Scientist: The target is a bacterio-opsin linked protein from Caenispirillum, possibly a single domain of it.

Target sequence: MVRIVDSITVPAPVEQVYQFMDASIRMIELTPGMQKSGDLGGGGAKGKESKVEYTYEVTGMPIRGVVEITETEQNRKVTYSLSGPTPGTFTWKFTPEDNGTKVELEAEYGSQMPMPDSMLAFFTKAYNENNIKVMLERLRDQFKT

Starting minibinder, 78 residues: SEDEELRRFFEFFMRYLAGVLRAMRGGDVSPDTVAEALIILQFSQVIEDHVRDPRLRREIRRRIEEGAEAVREIKRAH

Modelled complex:
Amino acid sequence: MVRIVDSITVPAPVEQVYQFMDASIRMIELTPGMQKSGDLGGGGAKGKESKVEYTYEVTGMPIRGVVEITETEQNRKVTYSLSGPTPGTFTWKFTPEDNGTKVELEAEYGSQMPMPDSMLAFFTKAYNENNIKVMLERLRDQFKT
Amino acid sequence: SEDEELRRFFEFFMRYLAGVLRAMRGGDVSPDTVAEALIILQFSQVIEDHVRDPRLRREIRRRIEEGAEAVREIKRAH
Repeated sequence: MVRIVDSITVPAPVEQVYQFMDASIRMIELTPGMQKSGDLGGGGAKGKESKVEYTYEVTGMPIRGVVEITETEQNRKVTYSLSGPTPGTFTWKFTPEDNGTKVELEAEYGSQMPMPDSMLAFFTKAYNENNIKVMLERLRDQFKT
Repeated sequence: SEDEELRRFFEFFMRYLAGVLRAMRGGDVSPDTVAEALIILQFSQVIEDHVRDPRLRREIRRRIEEGAEAVREIKRAH
């Protein structure tokens, strides 16, 4: 299991940033290489938007998975669960600041392919940390003036 | 050297891929097994992008392409 935490300041009120993230499609839009491939529905008030199928292409071939919101705290937190080839839990936390919102992203990647520790360290830095940074930058850019 | 370490990582993945391709040829073309092969190829592409020696990088690219074609070929057969 690999856990990565990073943060960014987004120039928008916490309510707006939270509302933007309170839909599974947003996780797909912020993740490099992912595309929506279908709605799987959900339950209650979140309905079909809480569980969404994604596609991610490698060498022109699709890998499919599901994004689901599993927990929310109004204006404070949205937690996503990803199934598929890169299973994990992604928790977005929002803290109001004078000039916007501090957004903290905690990524917990599930079971990974068996590999030596030195390989795992390389991929954590070269791939996973970079993806988290890009996701945060994409969120900030949604609100850039 | 960093390239020597990356070559060792790549060879580890190619041995792993060979095992996954063997399972696929034996009939296991489930989405999970196919995805495992594709994720190995994705990680191999990350290695390719970090290799400095252009000759080694081109060789890794060719072998990744061969692996991708093997996956496509097996899927078409099933």

What is the site like?

Colleague: Largely hydrophobic. Binder helix 1 meets the target's Met113 to Pro116 loop and the helix bearing Met119, Phe122 and Phe123. Helix 2 stretches from there to target strand residues Val58, Met61 and Ile63, while helix 3 lies against target Thr59 and Met61. All structures and shifts in binding here are computed, with no measurement to confirm them.

Scientist: What does F43K do?

Colleague: It ranks better and becomes the parent sequence. On helix 2, phenylalanine touches target Met113, Met115 and Phe123; lysine keeps Met113 and Phe123. Its hydrocarbon stem may pack while its charged tip reaches water, though the contacts alone don't explain the gain.

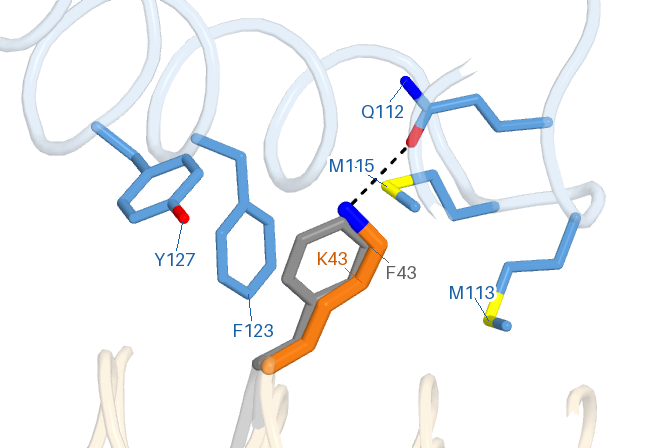
F43K, with the old side chain gray, the new one orange, and target residues including Met113, Met115 and Phe123 blue. The close-ups each come from a single predicted structure, whose polar contacts are dashed; the discussion ignores those that don't recur across predictions.

Scientist: And F12W/I40T/A68F?

Colleague: That mutant ranks far worse. In the parent sequence, Phe12 rests on target Met115, Pro116 and Met119, Ile40 on target Met113, and Ala68 on target Thr59. The mutant cannot be placed reliably. Larger rings may crowd the interface, but no single mutation can be blamed.

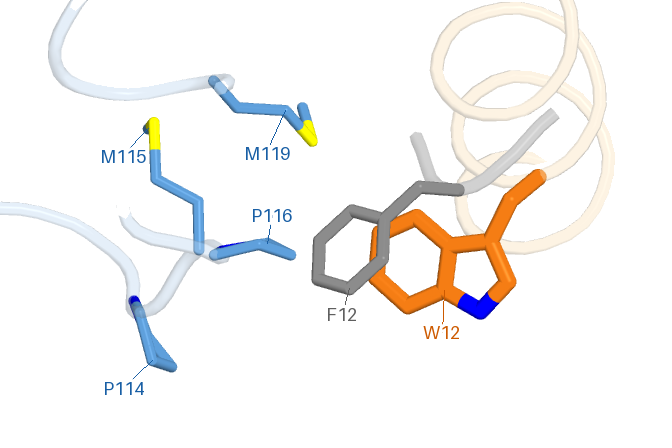
F12W overlaid on the parent's pose, near target Met115, Pro116 and Met119.

Scientist: What about L38H?

Colleague: It is predicted to be very harmful. Binder Leu38, on helix 2, sits against target Val58, Met61 and Ile63. Histidine yields no dependable pose, plausibly because a polar ring suits this greasy patch poorly.

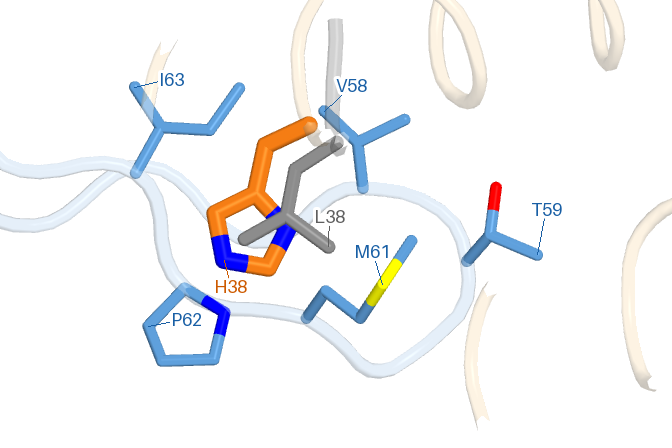
L38H beside target Val58, Met61 and Ile63.

Scientist: How does I64V fare?

Colleague: About the same, so the parent sequence stays. Neither side chain at this helix 3 position touches the target consistently, which probably makes losing a methyl group harmless.

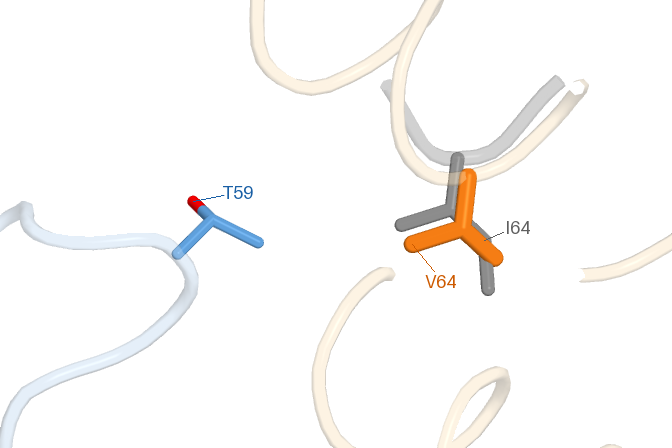
I64V shown with target Thr59.

Scientist: What happens with F12Y/L41Y/R72Y?

Colleague: It ranks worse. Binder Tyr12 adds a hydrogen bond to the target's Pro114 backbone, and position 41 still only grazes target Val58. Binder Tyr72 keeps target Met61 but loses arginine's hydrogen bond to the target's Thr59 backbone. That loss may matter, although the mutations aren't separated here.

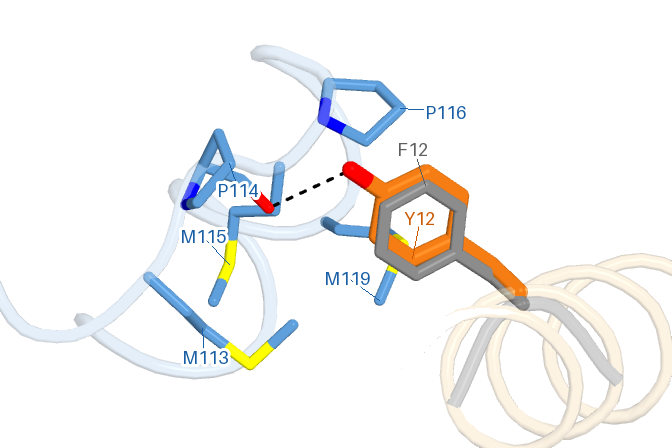
F12Y from this mutant, with target Pro114, Met115, Pro116 and Met119.

Scientist: And Q42I?

Colleague: The prediction is that it's harmful. Binder Gln42, on helix 2, touches target Val58, whereas isoleucine also reaches target Tyr56, Ile63 and Pro85, so more contact isn't automatically better. Glutamine hydrogen-bonds to target Tyr127 or Tyr56 in some related designs, suggesting that this spot favors a polar tip.

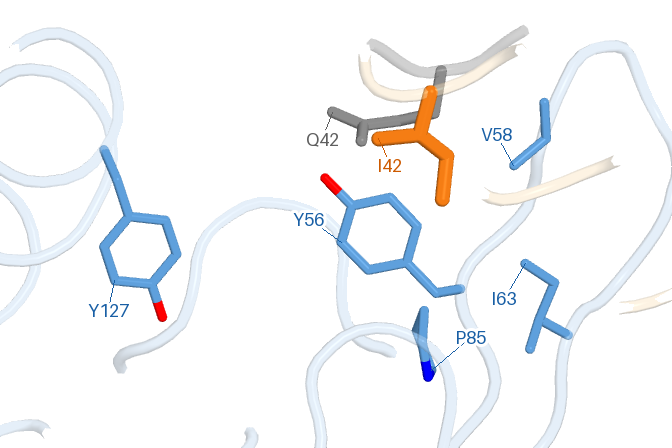
Q42I among target Tyr56, Val58, Ile63, Pro85 and Tyr127.

Scientist: What comes of F12S/L41A/Q45N?

Colleague: It ranks far worse, with no trustworthy placement on the target. Serine removes the ring that covers target Met115, Pro116 and Met119, while binder Leu41 and Gln45 only skim the area around target Val58. The missing ring is a reasonable suspect, but all three side chains shrink together.

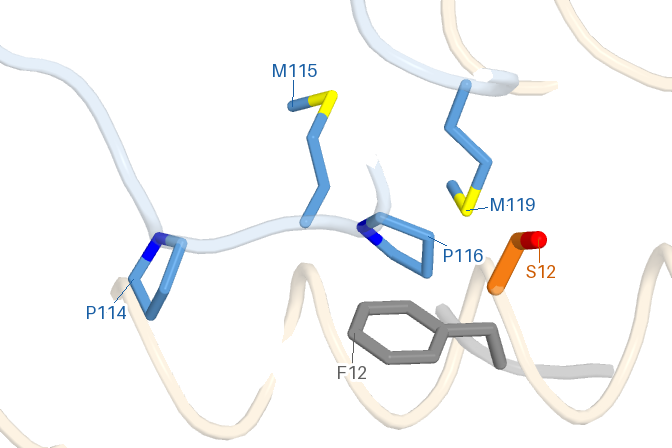
F12S overlaid on the parent's pose, near target Met115, Pro116 and Met119.

Scientist: How about K43L/H50I/A68Y?

Colleague: This combination is predicted to be very harmful. In the parent sequence, Lys43 meets target Met113 and Phe123, His50 meets target Phe122, and Ala68 meets target Thr59. The mutant's pose is too uncertain to compare contacts. Like the earlier mutant containing A68F, it puts a ring in place of alanine, so crowding is possible.

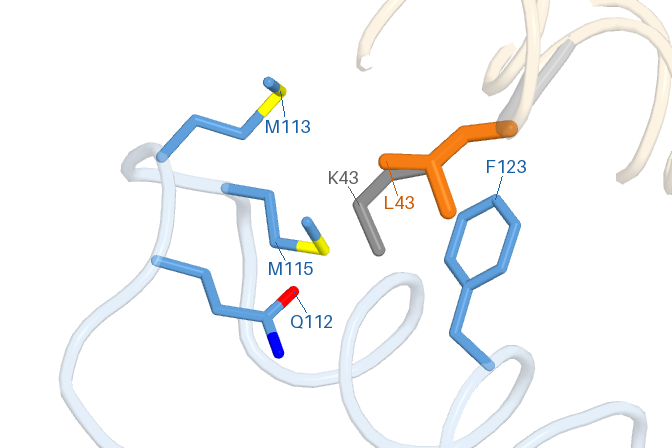
K43L overlaid on the parent's pose, near target Met113, Met115 and Phe123.

Scientist: What does L38V do?

Colleague: It comes out harmless, ranking about level, and isn't carried forward. Valine retains leucine's contacts with target Val58, Met61 and Ile63. Set beside histidine, it suggests that nonpolar character matters more here than exact length.

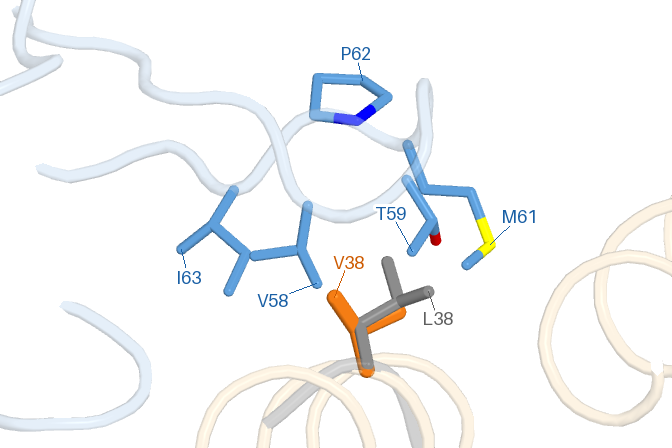
L38V beside target Val58, Met61 and Ile63.

Scientist: And K43F/H50L/R72K?

Colleague: The ranking is far worse. Binder Phe43 adds target Tyr109 to its neighbors, Leu50 keeps target Phe122, and Lys72 loses the hydrogen bond to the target's Thr59 backbone. Elsewhere, binder Leu38 leaves target Met61 and binder Ile39 leaves target Pro85, hinting that helix 2 shifts. Undoing the helpful F43K probably contributes.

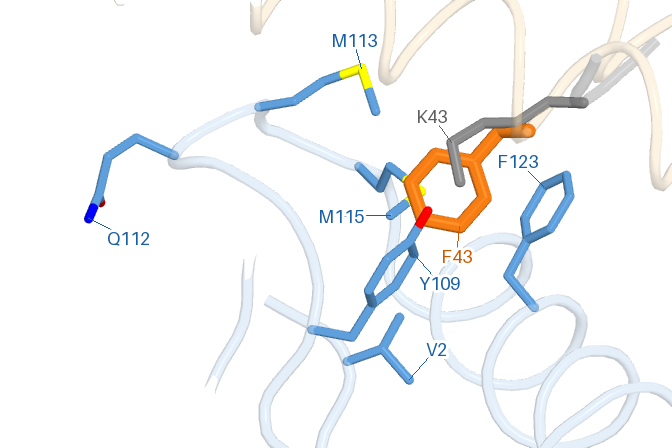
K43F with target Tyr109, Met113 and Phe123.

Scientist: Where does F12Y/A68R/R72K land?

Colleague: It ranks worse than the parent sequence. Binder Tyr12 again bonds to the target's Pro114 backbone, and binder Arg68 touches target Thr59 as alanine does. Binder Lys72 stays on target Met61 without the Thr59 backbone bond, which arginine's longer, forked side chain may reach more easily.

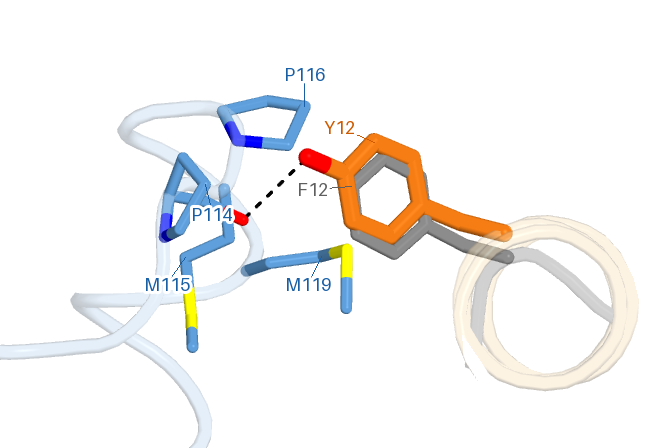
F12Y from this combination, near target Pro114, Met115, Pro116 and Met119.

Scientist: What about F12Y alone?

Colleague: It makes little difference and isn't kept. Tyrosine preserves the packing against target Met115, Pro116 and Met119 and adds the Pro114 backbone bond, which perhaps only repays the cost of taking its hydroxyl out of water. This points to the accompanying mutations as the trouble in both triple mutants containing F12Y.

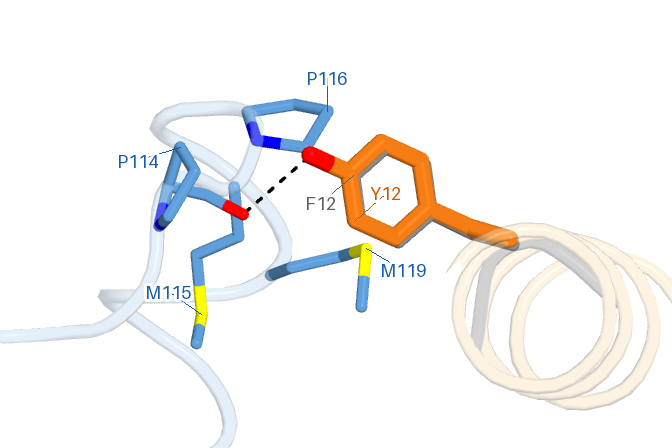
F12Y alone, with target Pro114, Met115, Pro116 and Met119.

Scientist: And L41I?

Colleague: It is predicted to be neutral, leaving the parent sequence unchanged. On helix 2, leucine merely brushes target Val58, while isoleucine settles against it, and binder Arg72 gains a hydrogen bond to target Thr59. Those additions bring no evident benefit.

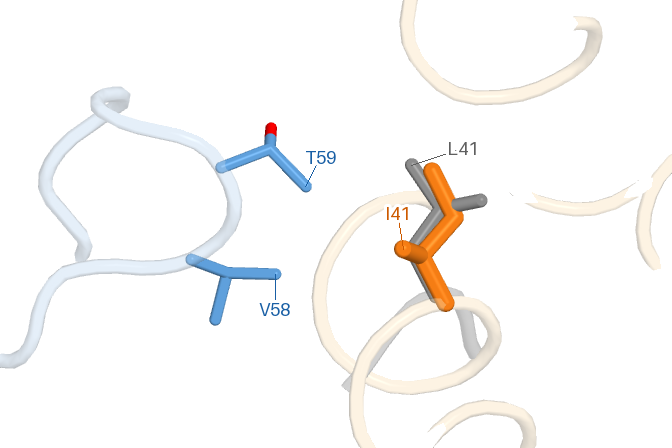
L41I beside target Val58 and Thr59.

Scientist: How does F13L/I39L/V71I fare?

Colleague: It ranks better, and all three mutations join F43K in the parent sequence. On helix 1, Leu13 keeps target Met113 and Met119 but gives up Met115 and Phe123. On helix 2, Leu39 holds target Pro85 and trades Met113 for Ile63. On helix 3, Ile71 stays against target Met61. Meanwhile, target Met113 gains binder Phe12 and loses binder Ile40. The reshaped hydrophobic face may fit more comfortably, but the credit belongs to the set.

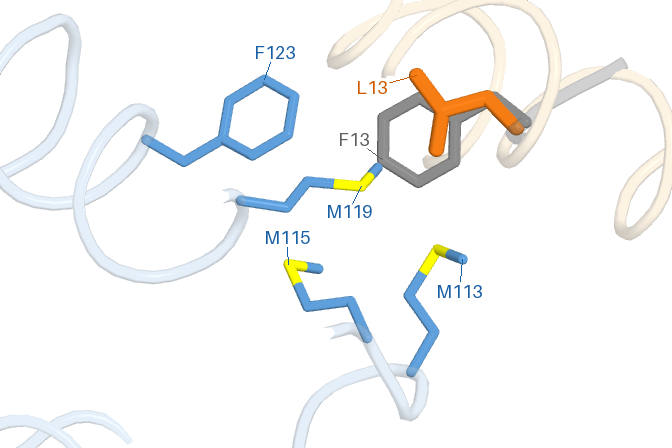
F13L with target Met113, Met115, Met119 and Phe123.

Scientist: What happens with F9W/L38M/L39S?

Colleague: That mutant ranks far worse. Binder Trp9 keeps target Ser118, Met119 and Phe122, and binder Met38 keeps leucine's strand contacts. Binder Ser39 exchanges packing on target Ile63 and Pro85 for a hydrogen bond to the Pro85 backbone. Some packing on target Met113, Pro116 and Tyr127 also goes. Reduced hydrophobic coverage could explain the drop, though no mutation is isolated.

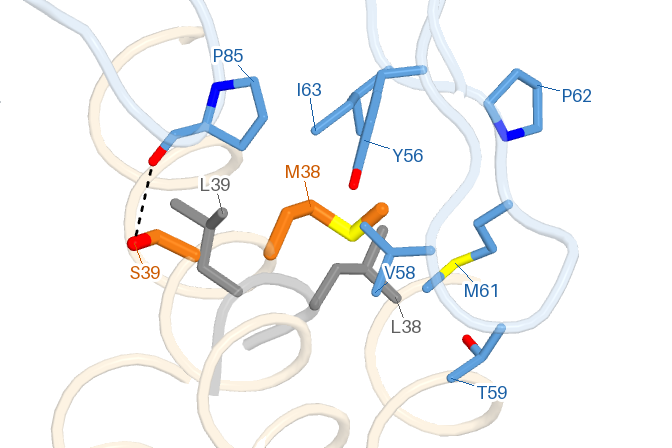
L38M/L39S with target Val58, Met61, Ile63 and Pro85.

Scientist: And L41Y?

Colleague: It is predicted to be harmful and is dropped. Tyrosine presses on target Val58 and Thr59, which leucine hardly reaches. Binder Gln42 loses target Val58, binder Ala68 loses target Thr59, and binder Arg72 swaps its bond to that threonine's backbone for another to the same residue. The bulky ring seems to disturb its neighbors.

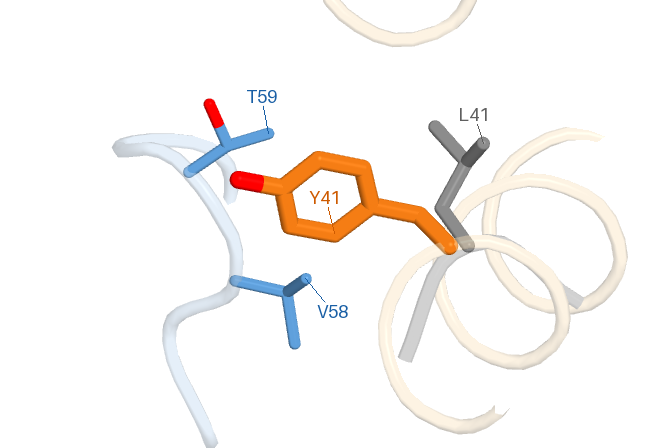
L41Y beside target Val58 and Thr59.

Scientist: Which design ranks best overall?

Colleague: The one carrying F13L/I39L/F43K/V71I, which ranks far better than the start and has a confidently predicted interface.

Its sequence: SEDEELRRFFEFLMRYLAGVLRAMRGGDVSPDTVAEALLILQKSQVIEDHVRDPRLRREIRRRIEEGAEAIREIKRAH

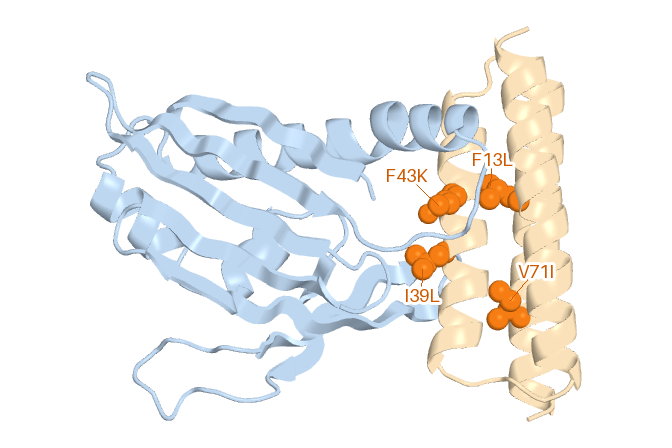
The final complex, with the target pale blue, the binder pale orange and side chains that differ from the start as orange spheres.

Scientist: So what does this target want from a binder?

Colleague: The predictions favor a closely fitted hydrophobic face. Binder Leu6, Phe9, Phe12, Leu13 and Tyr16 cover the target's methionine-rich loop and adjoining helix, with binder Val46, Ile47 and His50 around target Phe122 and Phe123. Position 12 accepts phenylalanine or tyrosine. Aliphatic side chains at binder positions 38, 39 and 71 suit the target's strands and Pro85.

They also favor a few polar binder residues: lysine over phenylalanine at 43, Gln42 bonding to target Tyr56 and Tyr127, and probably Arg72 bonding to the target's Thr59 backbone. They disfavor histidine at 38, tyrosine at 41 and isoleucine at 42. Bulk at 68, tryptophan or serine at 12, and serine at 39 also look risky, although that evidence comes only from combined mutations.